Side-chain changes in a minibinder against TsaE

This site on TsaE, a tRNA threonylcarbamoyladenosine biosynthesis protein from Gammaproteobacteria, posed a mixed chemical problem. A binder had to satisfy the backbone hydrogen-bonding groups of an exposed β-strand while fitting against neighbouring helices that carried both greasy and charged side chains. All structures and outcomes below were computed predictions, and no affinity was measured.

Target sequence: MTTLADAAATDDFGRRIAAALGVFDAGLVVSLAGELGAGKTALARAVIQALGHRGHVVSPSYTLVEPYAFQSRTLYHLDLYRLGDPEELEFLGVREIDTRRDWVFVEWAERGTGFLPALDLQIDIAYAGTGRKAHASAYSDAGKRFLETLFETT

Starting 66-residue minibinder: MKKLVLLLEIDPPDENGKSDIRMALAEYDDDKFKVKAKKDGKITKEELDELWKSFEEYLEKEKKNQ

In silico complex, binder last:
Amino acid sequence: MTTLADAAATDDFGRRIAAALGVFDAGLVVSLAGELGAGKTALARAVIQALGHRGHVVSPSYTLVEPYAFQSRTLYHLDLYRLGDPEELEFLGVREIDTRRDWVFVEWAERGTGFLPALDLQIDIAYAGTGRKAHASAYSDAGKRFLETLFETT
Amino acid sequence: MKKLVLLLEIDPPDENGKSDIRMALAEYDDDKFKVKAKKDGKITKEELDELWKSFEEYLEKEKKNQ
Repeated sequence: MTTLADAAATDDFGRRIAAALGVFDAGLVVSLAGELGAGKTALARAVIQALGHRGHVVSPSYTLVEPYAFQSRTLYHLDLYRLGDPEELEFLGVREIDTRRDWVFVEWAERGTGFLPALDLQIDIAYAGTGRKAHASAYSDAGKRFLETLFETT
Repeated sequence: MKKLVLLLEIDPPDENGKSDIRMALAEYDDDKFKVKAKKDGKITKEELDELWKSFEEYLEKEKKNQ
């Protein structure tokens, strides 16, 4: 099902998100939603690489949390697919993330309900016959400002 | 709080590797959903109809997950 067309479109969306993050003067907590294989990890990878990370990016399904450092901010990529007890997030340092400065991108956020920072934005990704469809919903004032920034910088 | 949503469609790339993206910023409040902003490109009726359909499906899925 995955094609070069799907990868290129996701990479372009990720570059646009990264550009918006670069001018967005705040942290942000983003949930990535969609079925397995819908492109959640590919979008997270595209964002991380567009921000300047030069290494491999794989979903942290076993480690649950992977930090990526960018100058004055860190992006934390979380994948909670294999999370057992949500309380496990407490000893992974998730409570210590400064979401006023840093970025959090969470796959399978519902598995960590009650132990994650408050959500600012959810991005829903789905396959569409000839391409991709996505929507992003704001859950906070920061999320609203980010969507407006993303729209204006694209 | 008013719900702000960005809706987008991403085309497969053409033979030169370029993909078109269509975006609309929309606001939902008190059973109304309005286009809040358009960039230089215009949204066709067909695109608007698809946005409404997709958003209604999203709302229905949210209700079932409660």

In the starting model, the binder's first strand paired with the target's strand, with binder residues Leu4, Leu6, Leu8 and Ile10 making backbone hydrogen bonds to target Ala138, Ala136, Ala134 and Arg132, respectively. Its second and third strands lay against target Phe151. Each mutant was made from, and compared with, the best design so far.

Mutant 1. Tyr58→Phe removed the hydroxyl from a ring in the binder's helix that rested on target His135. Predicted binding was unchanged, and the change was not kept. Phe58 had no lasting contact with the target, which suggested that the original contact had contributed little.

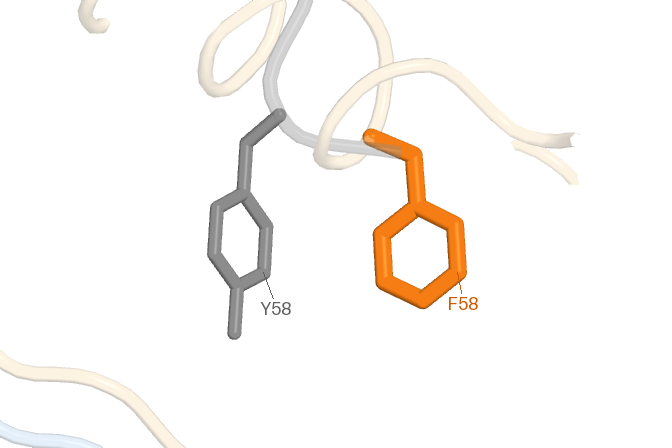
Tyr58→Phe, with the old binder laid onto the new pose and no target residue near enough to draw; close-ups show old side chains in gray, new ones in orange and target residues in blue. Here and below, any dashes link polar atoms that lie close in one sampled model; only those that persist from model to model count as bonds in the text.

Mutant 2. Val5→Ile in the first strand came with Asp11→Tyr in the following loop and Glu62→Arg in the helix. Val5 had lain against target Ser137, while Asp11 and Glu62 grazed target Ala9 and Gln122, respectively. The mutant ranked about level and was set aside. Ile5 stayed on Ser137, Tyr11 met target Gly131, and Arg62 found no partner. Binder Ile10 lost its packing against target Arg132, so gains and losses may have cancelled.

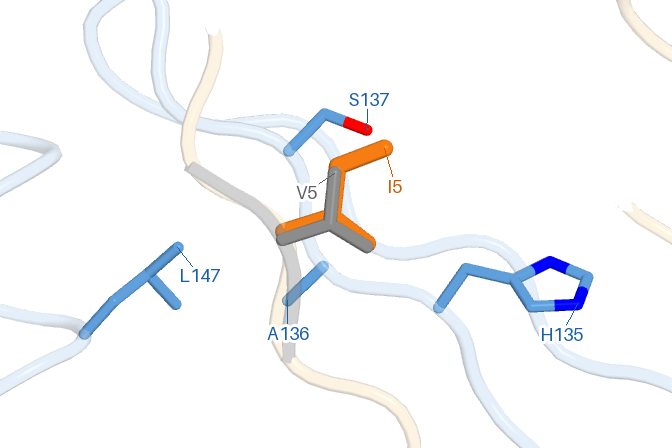
Val5→Ile beside target His135, Ala136, Ser137 and Leu147.

Mutant 3. Ser19→Val altered a loop residue that only brushed target Ala9. The calculation showed no preference, so serine stayed. Val19 leaned on target Asp12, probably an unrewarding partner for a nonpolar side chain.

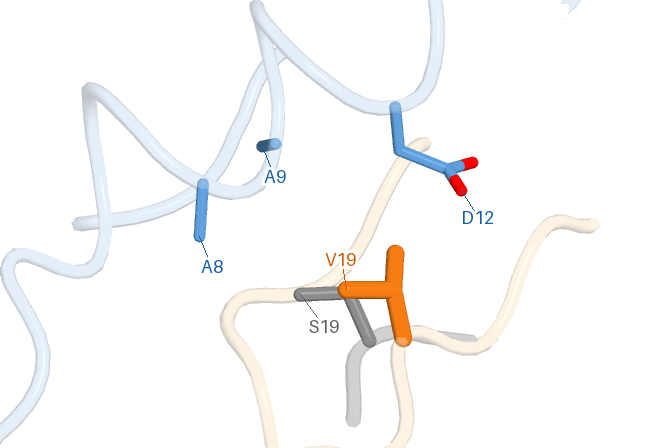
Ser19→Val with target Ala8, Ala9 and Asp12.

Mutant 4. Leu25→Ile moved the branch point of a second-strand side chain lying on target Phe151. The modelled interface neither improved nor deteriorated, and leucine was retained. Ile25 covered the same ring, apparently about as well, although the salt bridge from binder Lys36 to target Glu148 disappeared.

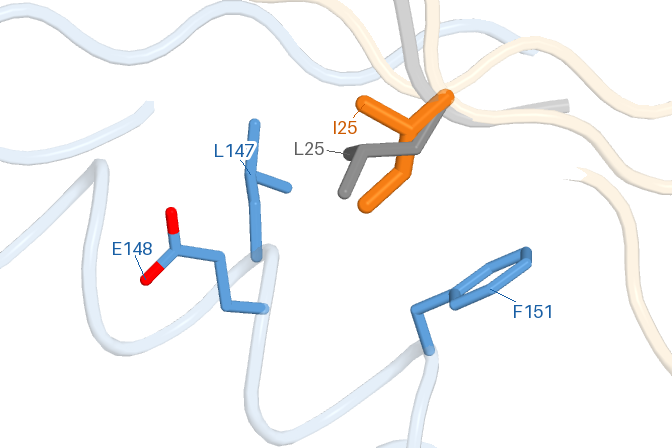
Leu25→Ile with target Leu147, Glu148 and Phe151.

Mutant 5. Ile21→Val shortened a second-strand residue that touched target Arg16. Predicted binding stayed about the same, and the change was not adopted. Val21 made no persistent contact, implying that the packing against Arg16 mattered little in this design.

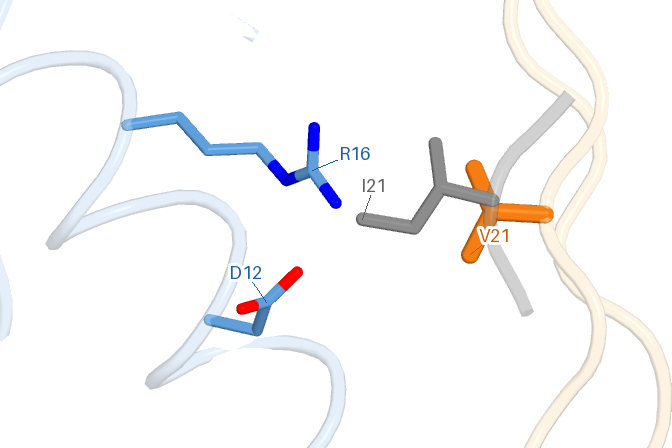
Ile21→Val near target Asp12 and Arg16.

Mutant 6. Leu4→Met and Leu7→Lys in the first strand were combined with Tyr58→Trp in the helix. Leu4 had sat against target Lys144 and Leu147, and the other two against target His135. This mutant ranked lower and was dropped. Met4 added target Glu148 to its partners and Lys7 stayed on His135, but Trp58 hardly reached that ring. Binder Ala37 and Lys39 stopped packing against target Phe151, a plausible cost that could not be traced to one change.

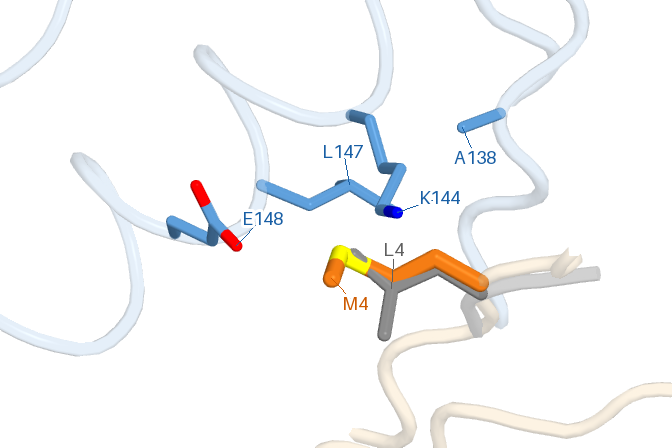
Leu4→Met among target Ala138, Lys144, Leu147 and Glu148.

Mutant 7. Leu8→Phe enlarged a first-strand side chain nestled against target Phe13 and Ala134. The ranking was essentially unchanged, and leucine stayed. Phe8 kept both contacts and the backbone hydrogen bond, and also reached target Leu150. There seemed to be room for a plain aromatic ring, but no reward for it.

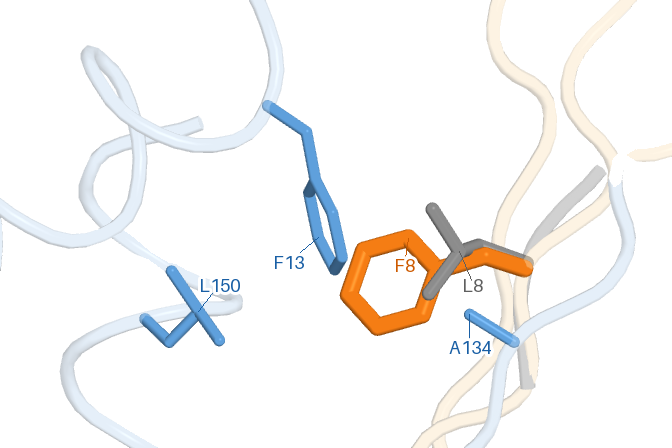
Leu8→Phe with target Phe13, Ala134 and Leu150.

Mutant 8. Pro12→Asp put a carboxylate in the loop where proline had rested on target Thr130. The calculation neither favored nor disfavored it, and it was not kept. The new aspartate hydrogen-bonded to Thr130, perhaps just repaying the loss of proline's packing and rigidity.

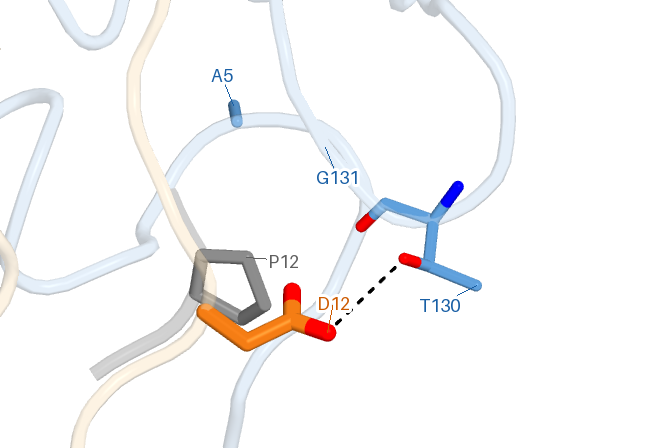
Pro12→Asp beside target Ala5, Thr130 and Gly131.

Mutant 9. Glu9→Leu in the first strand came with Asp29→Glu in the second and Asp40→Gly in a loop. Glu9 had skimmed target Arg132 and Lys133, and neither aspartate had a regular target partner. Predicted binding was greatly improved, and all three changes were carried forward. The new residues made no closer contacts, but binder Leu8 gained target His135, binder Pro13 gained target Ala8, and binder Ser19 formed a backbone hydrogen bond to target Asp12. Leucine suits strands better than glutamate, and glycine allows unusual turns, so the effect may have come through the binder's own shape. No change was tested alone.

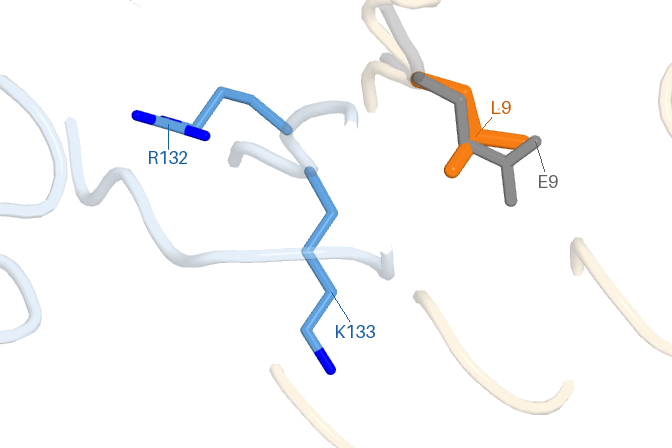
Glu9→Leu near target Arg132 and Lys133.

Mutant 10. Leu8→Trp, Ile21→Val and Met23→Leu altered the first two strands. Leu8 had contacted target Phe13, Ala134 and His135; Ile21, target Phe13 and Arg16; and Met23, target Phe151 and Thr154. The modelled interface deteriorated sharply, and the set was discarded. Trp8 lost His135 and Val21 merely grazed target Asp12, while Leu23 kept methionine's partners. A bulky indole beside a shortened neighbour may have spoiled the fit around Phe13.

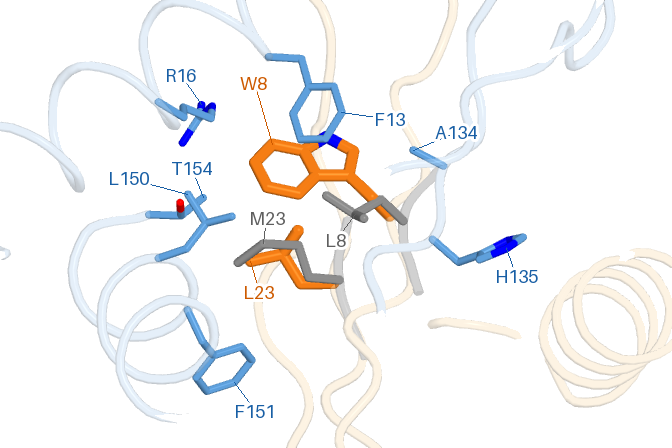
Leu8→Trp and Met23→Leu with target residues including Phe13, Ala134, Phe151 and Thr154.

Mutant 11. Leu6→Gln, Lys39→His and Phe55→Tyr spanned the first strand, third strand and helix. Leu6 had covered target Leu150 and Phe151, Lys39 had hydrogen-bonded to the backbone of target Phe151, Glu152 and Thr154, and Phe55 had lain on target His135 and Ser137. The mutant was expected to be a much weaker binder and was dropped. Gln6 kept its strand pairing but shifted to target Leu147, His39 lacked lysine's hydrogen bonds, and Tyr55 lost Ser137. Losing both nonpolar cover and hydrogen bonds at the end of the target's helix was a likely cause.

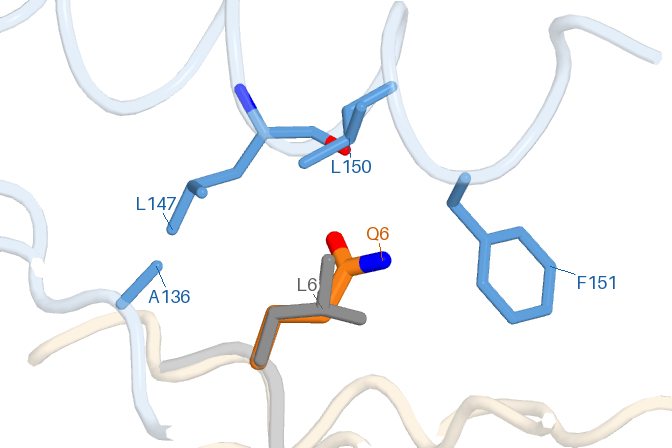
Leu6→Gln with target Ala136, Leu147, Leu150 and Phe151.

Mutant 12. Ser54→Asp added a negative charge to the helix, where serine lightly touched target Lys133. Predicted binding was reduced, so serine remained. Asp54 formed no salt bridge or other lasting target contact, and the bond from binder Ser19 to target Asp12 was lost. Aspartate's poor suitability for helices may have contributed, but the local contacts did not explain the result.

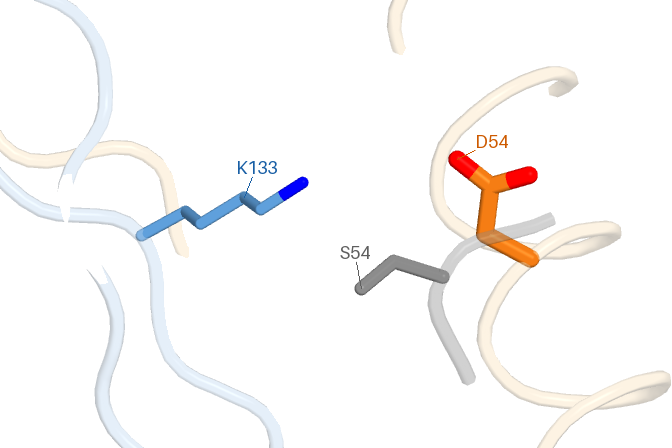
Ser54→Asp near target Lys133.

Mutant 13. Val5→Ala, Met23→Leu and Ala37→Ser changed one residue in each strand. Val5 had touched target Ser137, the other two lay on target Phe151, and Met23 also reached target Thr154. The calculation strongly disfavored the combination, which was not kept. Ala5 made only glancing contacts, whereas Leu23 and Ser37 retained their partners. Thinner strand packing or a hydroxyl beside Phe151 could have been responsible, as could Leu23, which was shared with mutant 10.

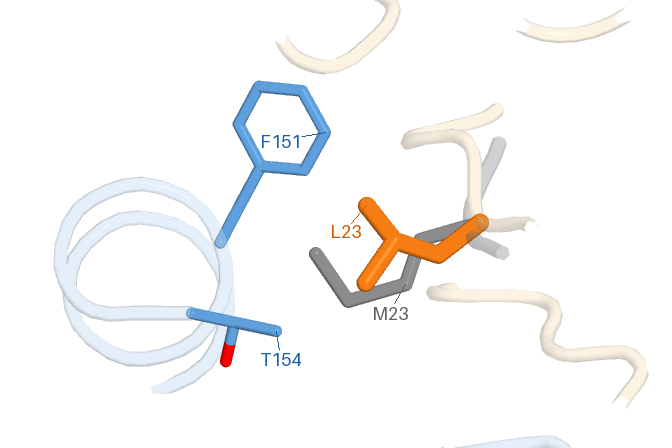
Met23→Leu against target Phe151 and Thr154.

Mutant 14. Leu8→Met in the first strand accompanied the loop changes Pro13→Arg and Ser19→Asn. Leu8 had met target Phe13, Ala134 and His135; Pro13, target Ala8; and Ser19, target Ala9 and Asp12. The design ranked far lower and was discarded. The Met8 side chain held only Phe13, Arg13 found no partner, and Asn19 hydrogen-bonded to Asp12. That bond probably could not offset sparser packing and a looser loop.

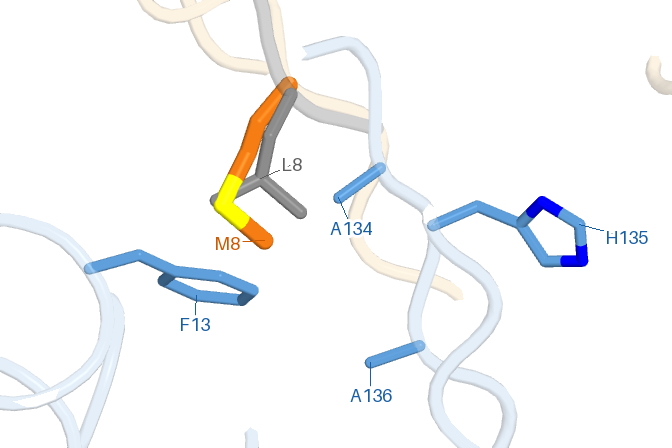
Leu8→Met with target Phe13, Ala134, His135 and Ala136.

Mutant 15. Pro12→Leu and Lys18→Val in the loop were joined by Phe55→Tyr in the helix. Pro12 had rested on target Thr130 and Gly131, Lys18 had brushed target Asp12, and Phe55 had covered target His135 and Ser137. Predicted binding fell steeply, and none was retained. Leu12 added target Ala5, Asp6 and a backbone bond to Thr130, Tyr55 hydrogen-bonded to Ser137, and Val18 lay clear. Binder Val5, Leu8 and Ser19 each lost an interaction, so the local gains may have come at the expense of the wider fit.

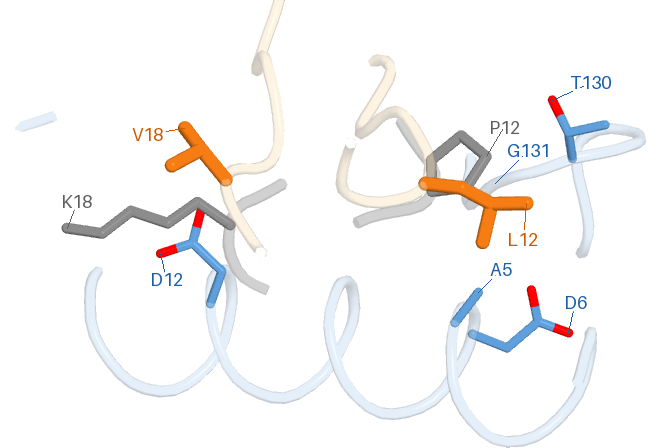
Pro12→Leu and Lys18→Val with target Ala5, Asp6, Asp12, Thr130 and Gly131.

Mutant 16. Leu4→Lys, Leu7→Thr and Leu9→Trp all lay in the first strand. Leu4 had packed against target Lys144 and Leu147, while the others only skimmed the target's strand. The modelled interface deteriorated, and the leucines stayed. Lys4 formed a salt bridge to target Glu148 but left Leu147, Thr7 hydrogen-bonded to target His135, and Trp9 reached target Ala128 and Lys133. The new polar bonds, which compete with water, may have been worth less than the lost packing.

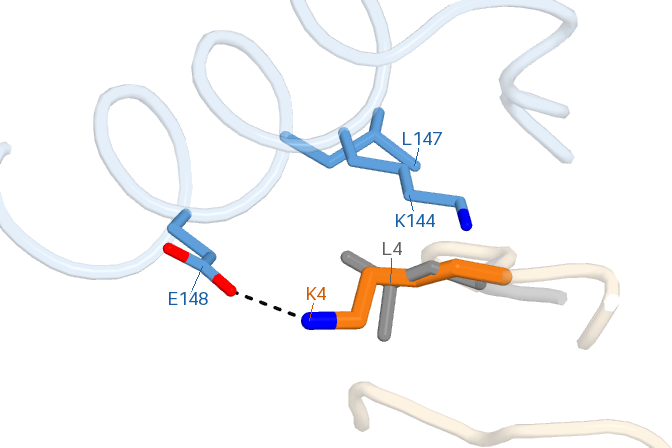
Leu4→Lys with target Lys144, Leu147 and Glu148.

Mutant 17. Leu8→Tyr in the first strand came with Ser54→Tyr and Phe55→Asn in the helix. Leu8 had contacted target Phe13, Ala134 and His135, Ser54 had grazed target Lys133, and Phe55 had spanned target His135 and Ser137. This set was heavily disfavored by the calculation and dropped. Tyr8 hydrogen-bonded to target Asp12 and Arg16, Tyr54 had no partner, and Asn55 kept only His135. Binder Ile10 came off Phe13 and both loop prolines lost contacts, suggesting that this end of the interface had been displaced.

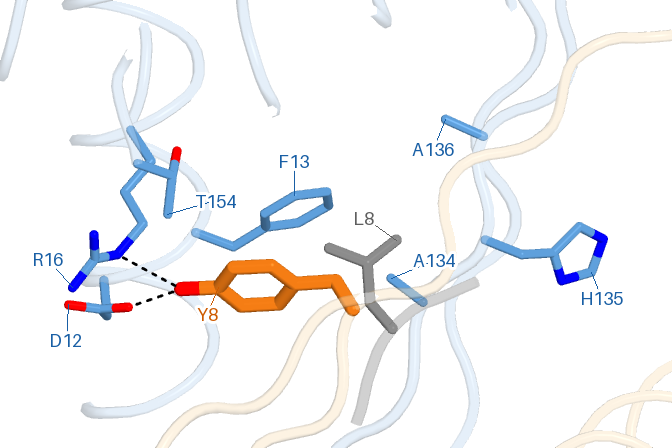
Leu8→Tyr with target residues including Asp12, Phe13, Arg16 and Ala134.

Mutant 18. Ala37→Gly removed a third-strand methyl group that pressed on target Phe151. The mutant was expected to be a stronger binder and became the best design so far. Gly37 scarcely touched the ring, but binder Leu4, Pro13 and Met23 gained target Glu148, Ala9 and Arg16, respectively, while some other contacts lapsed. Removing the methyl may have let the sheet settle more comfortably on the target.

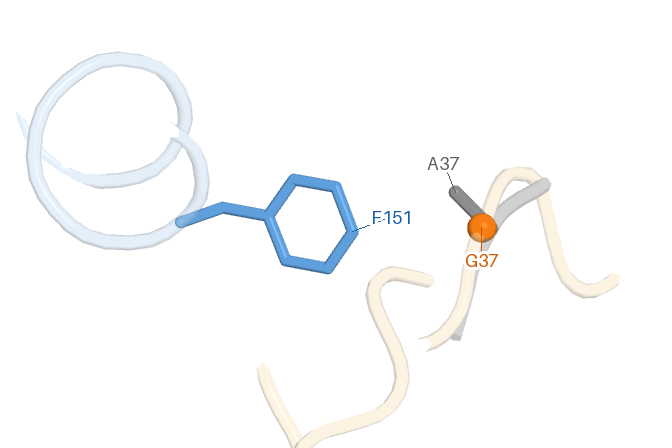
Ala37→Gly beside target Phe151.

Mutant 19. Leu6→Thr placed a shorter, polar side chain in the first strand, where leucine had covered target Leu150 and Phe151. It ranked lower and was not kept. Thr6 preserved the backbone bond to target Ala136 but lost both side-chain contacts. As with Gln6 earlier, strand pairing apparently could not make up for missing nonpolar packing.

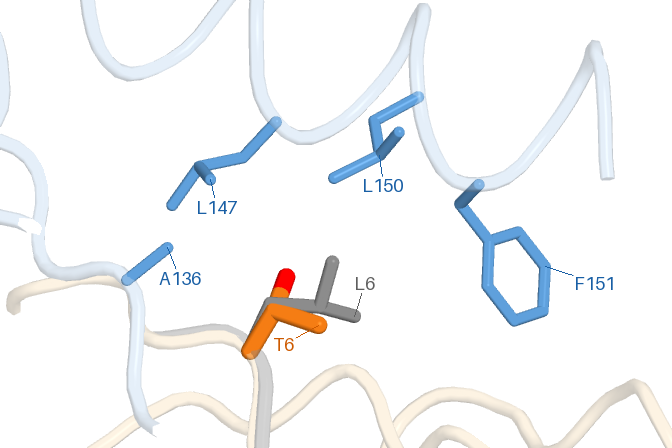
Leu6→Thr with target Ala136, Leu147, Leu150 and Phe151.

The best design overall was mutant 18, which carried Glu9→Leu, Asp29→Glu, Ala37→Gly and Asp40→Gly. It ranked far higher than the start, and its interface was predicted with confidence.

Final sequence: MKKLVLLLLIDPPDENGKSDIRMALAEYEDDKFKVKGKKGGKITKEELDELWKSFEEYLEKEKKNQ

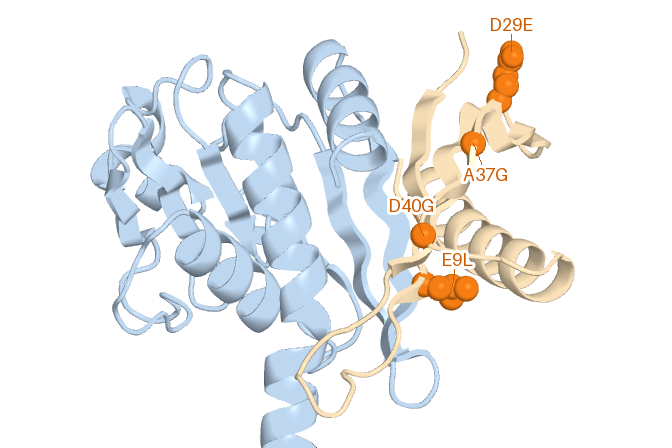
The final complex, with the target in pale blue, the binder in pale orange and side chains that differ from the start as orange spheres.

The predictions favored a binder strand paired with target Arg132 to Ala138 and carrying nonpolar side chains at positions 4, 6, 8 and 10. Binder Leu6, on target Leu150 and Phe151, had the clearest support. Leu4 covered target Leu147, while Leu8 and Ile10 shared target Phe13. Position 8 tolerated phenylalanine, whereas tryptophan, methionine and tyrosine appeared only in disfavored combinations.

Around target Phe151, the favored arrangement was nonpolar side chains at binder positions 23 and 25, glycine at 37, and Lys39 bonding to the target's backbone. Binder Pro12, Pro13 and Ser19 seated the loop, and Phe55 and Tyr58 covered target His135. The largest predicted gain came jointly from Leu9, Glu29 and Gly40, which hardly touched the target. The calculations argued against polar residues at position 6, aspartate at 54 and, less directly, trading established nonpolar packing for extra hydrogen bonds or salt bridges.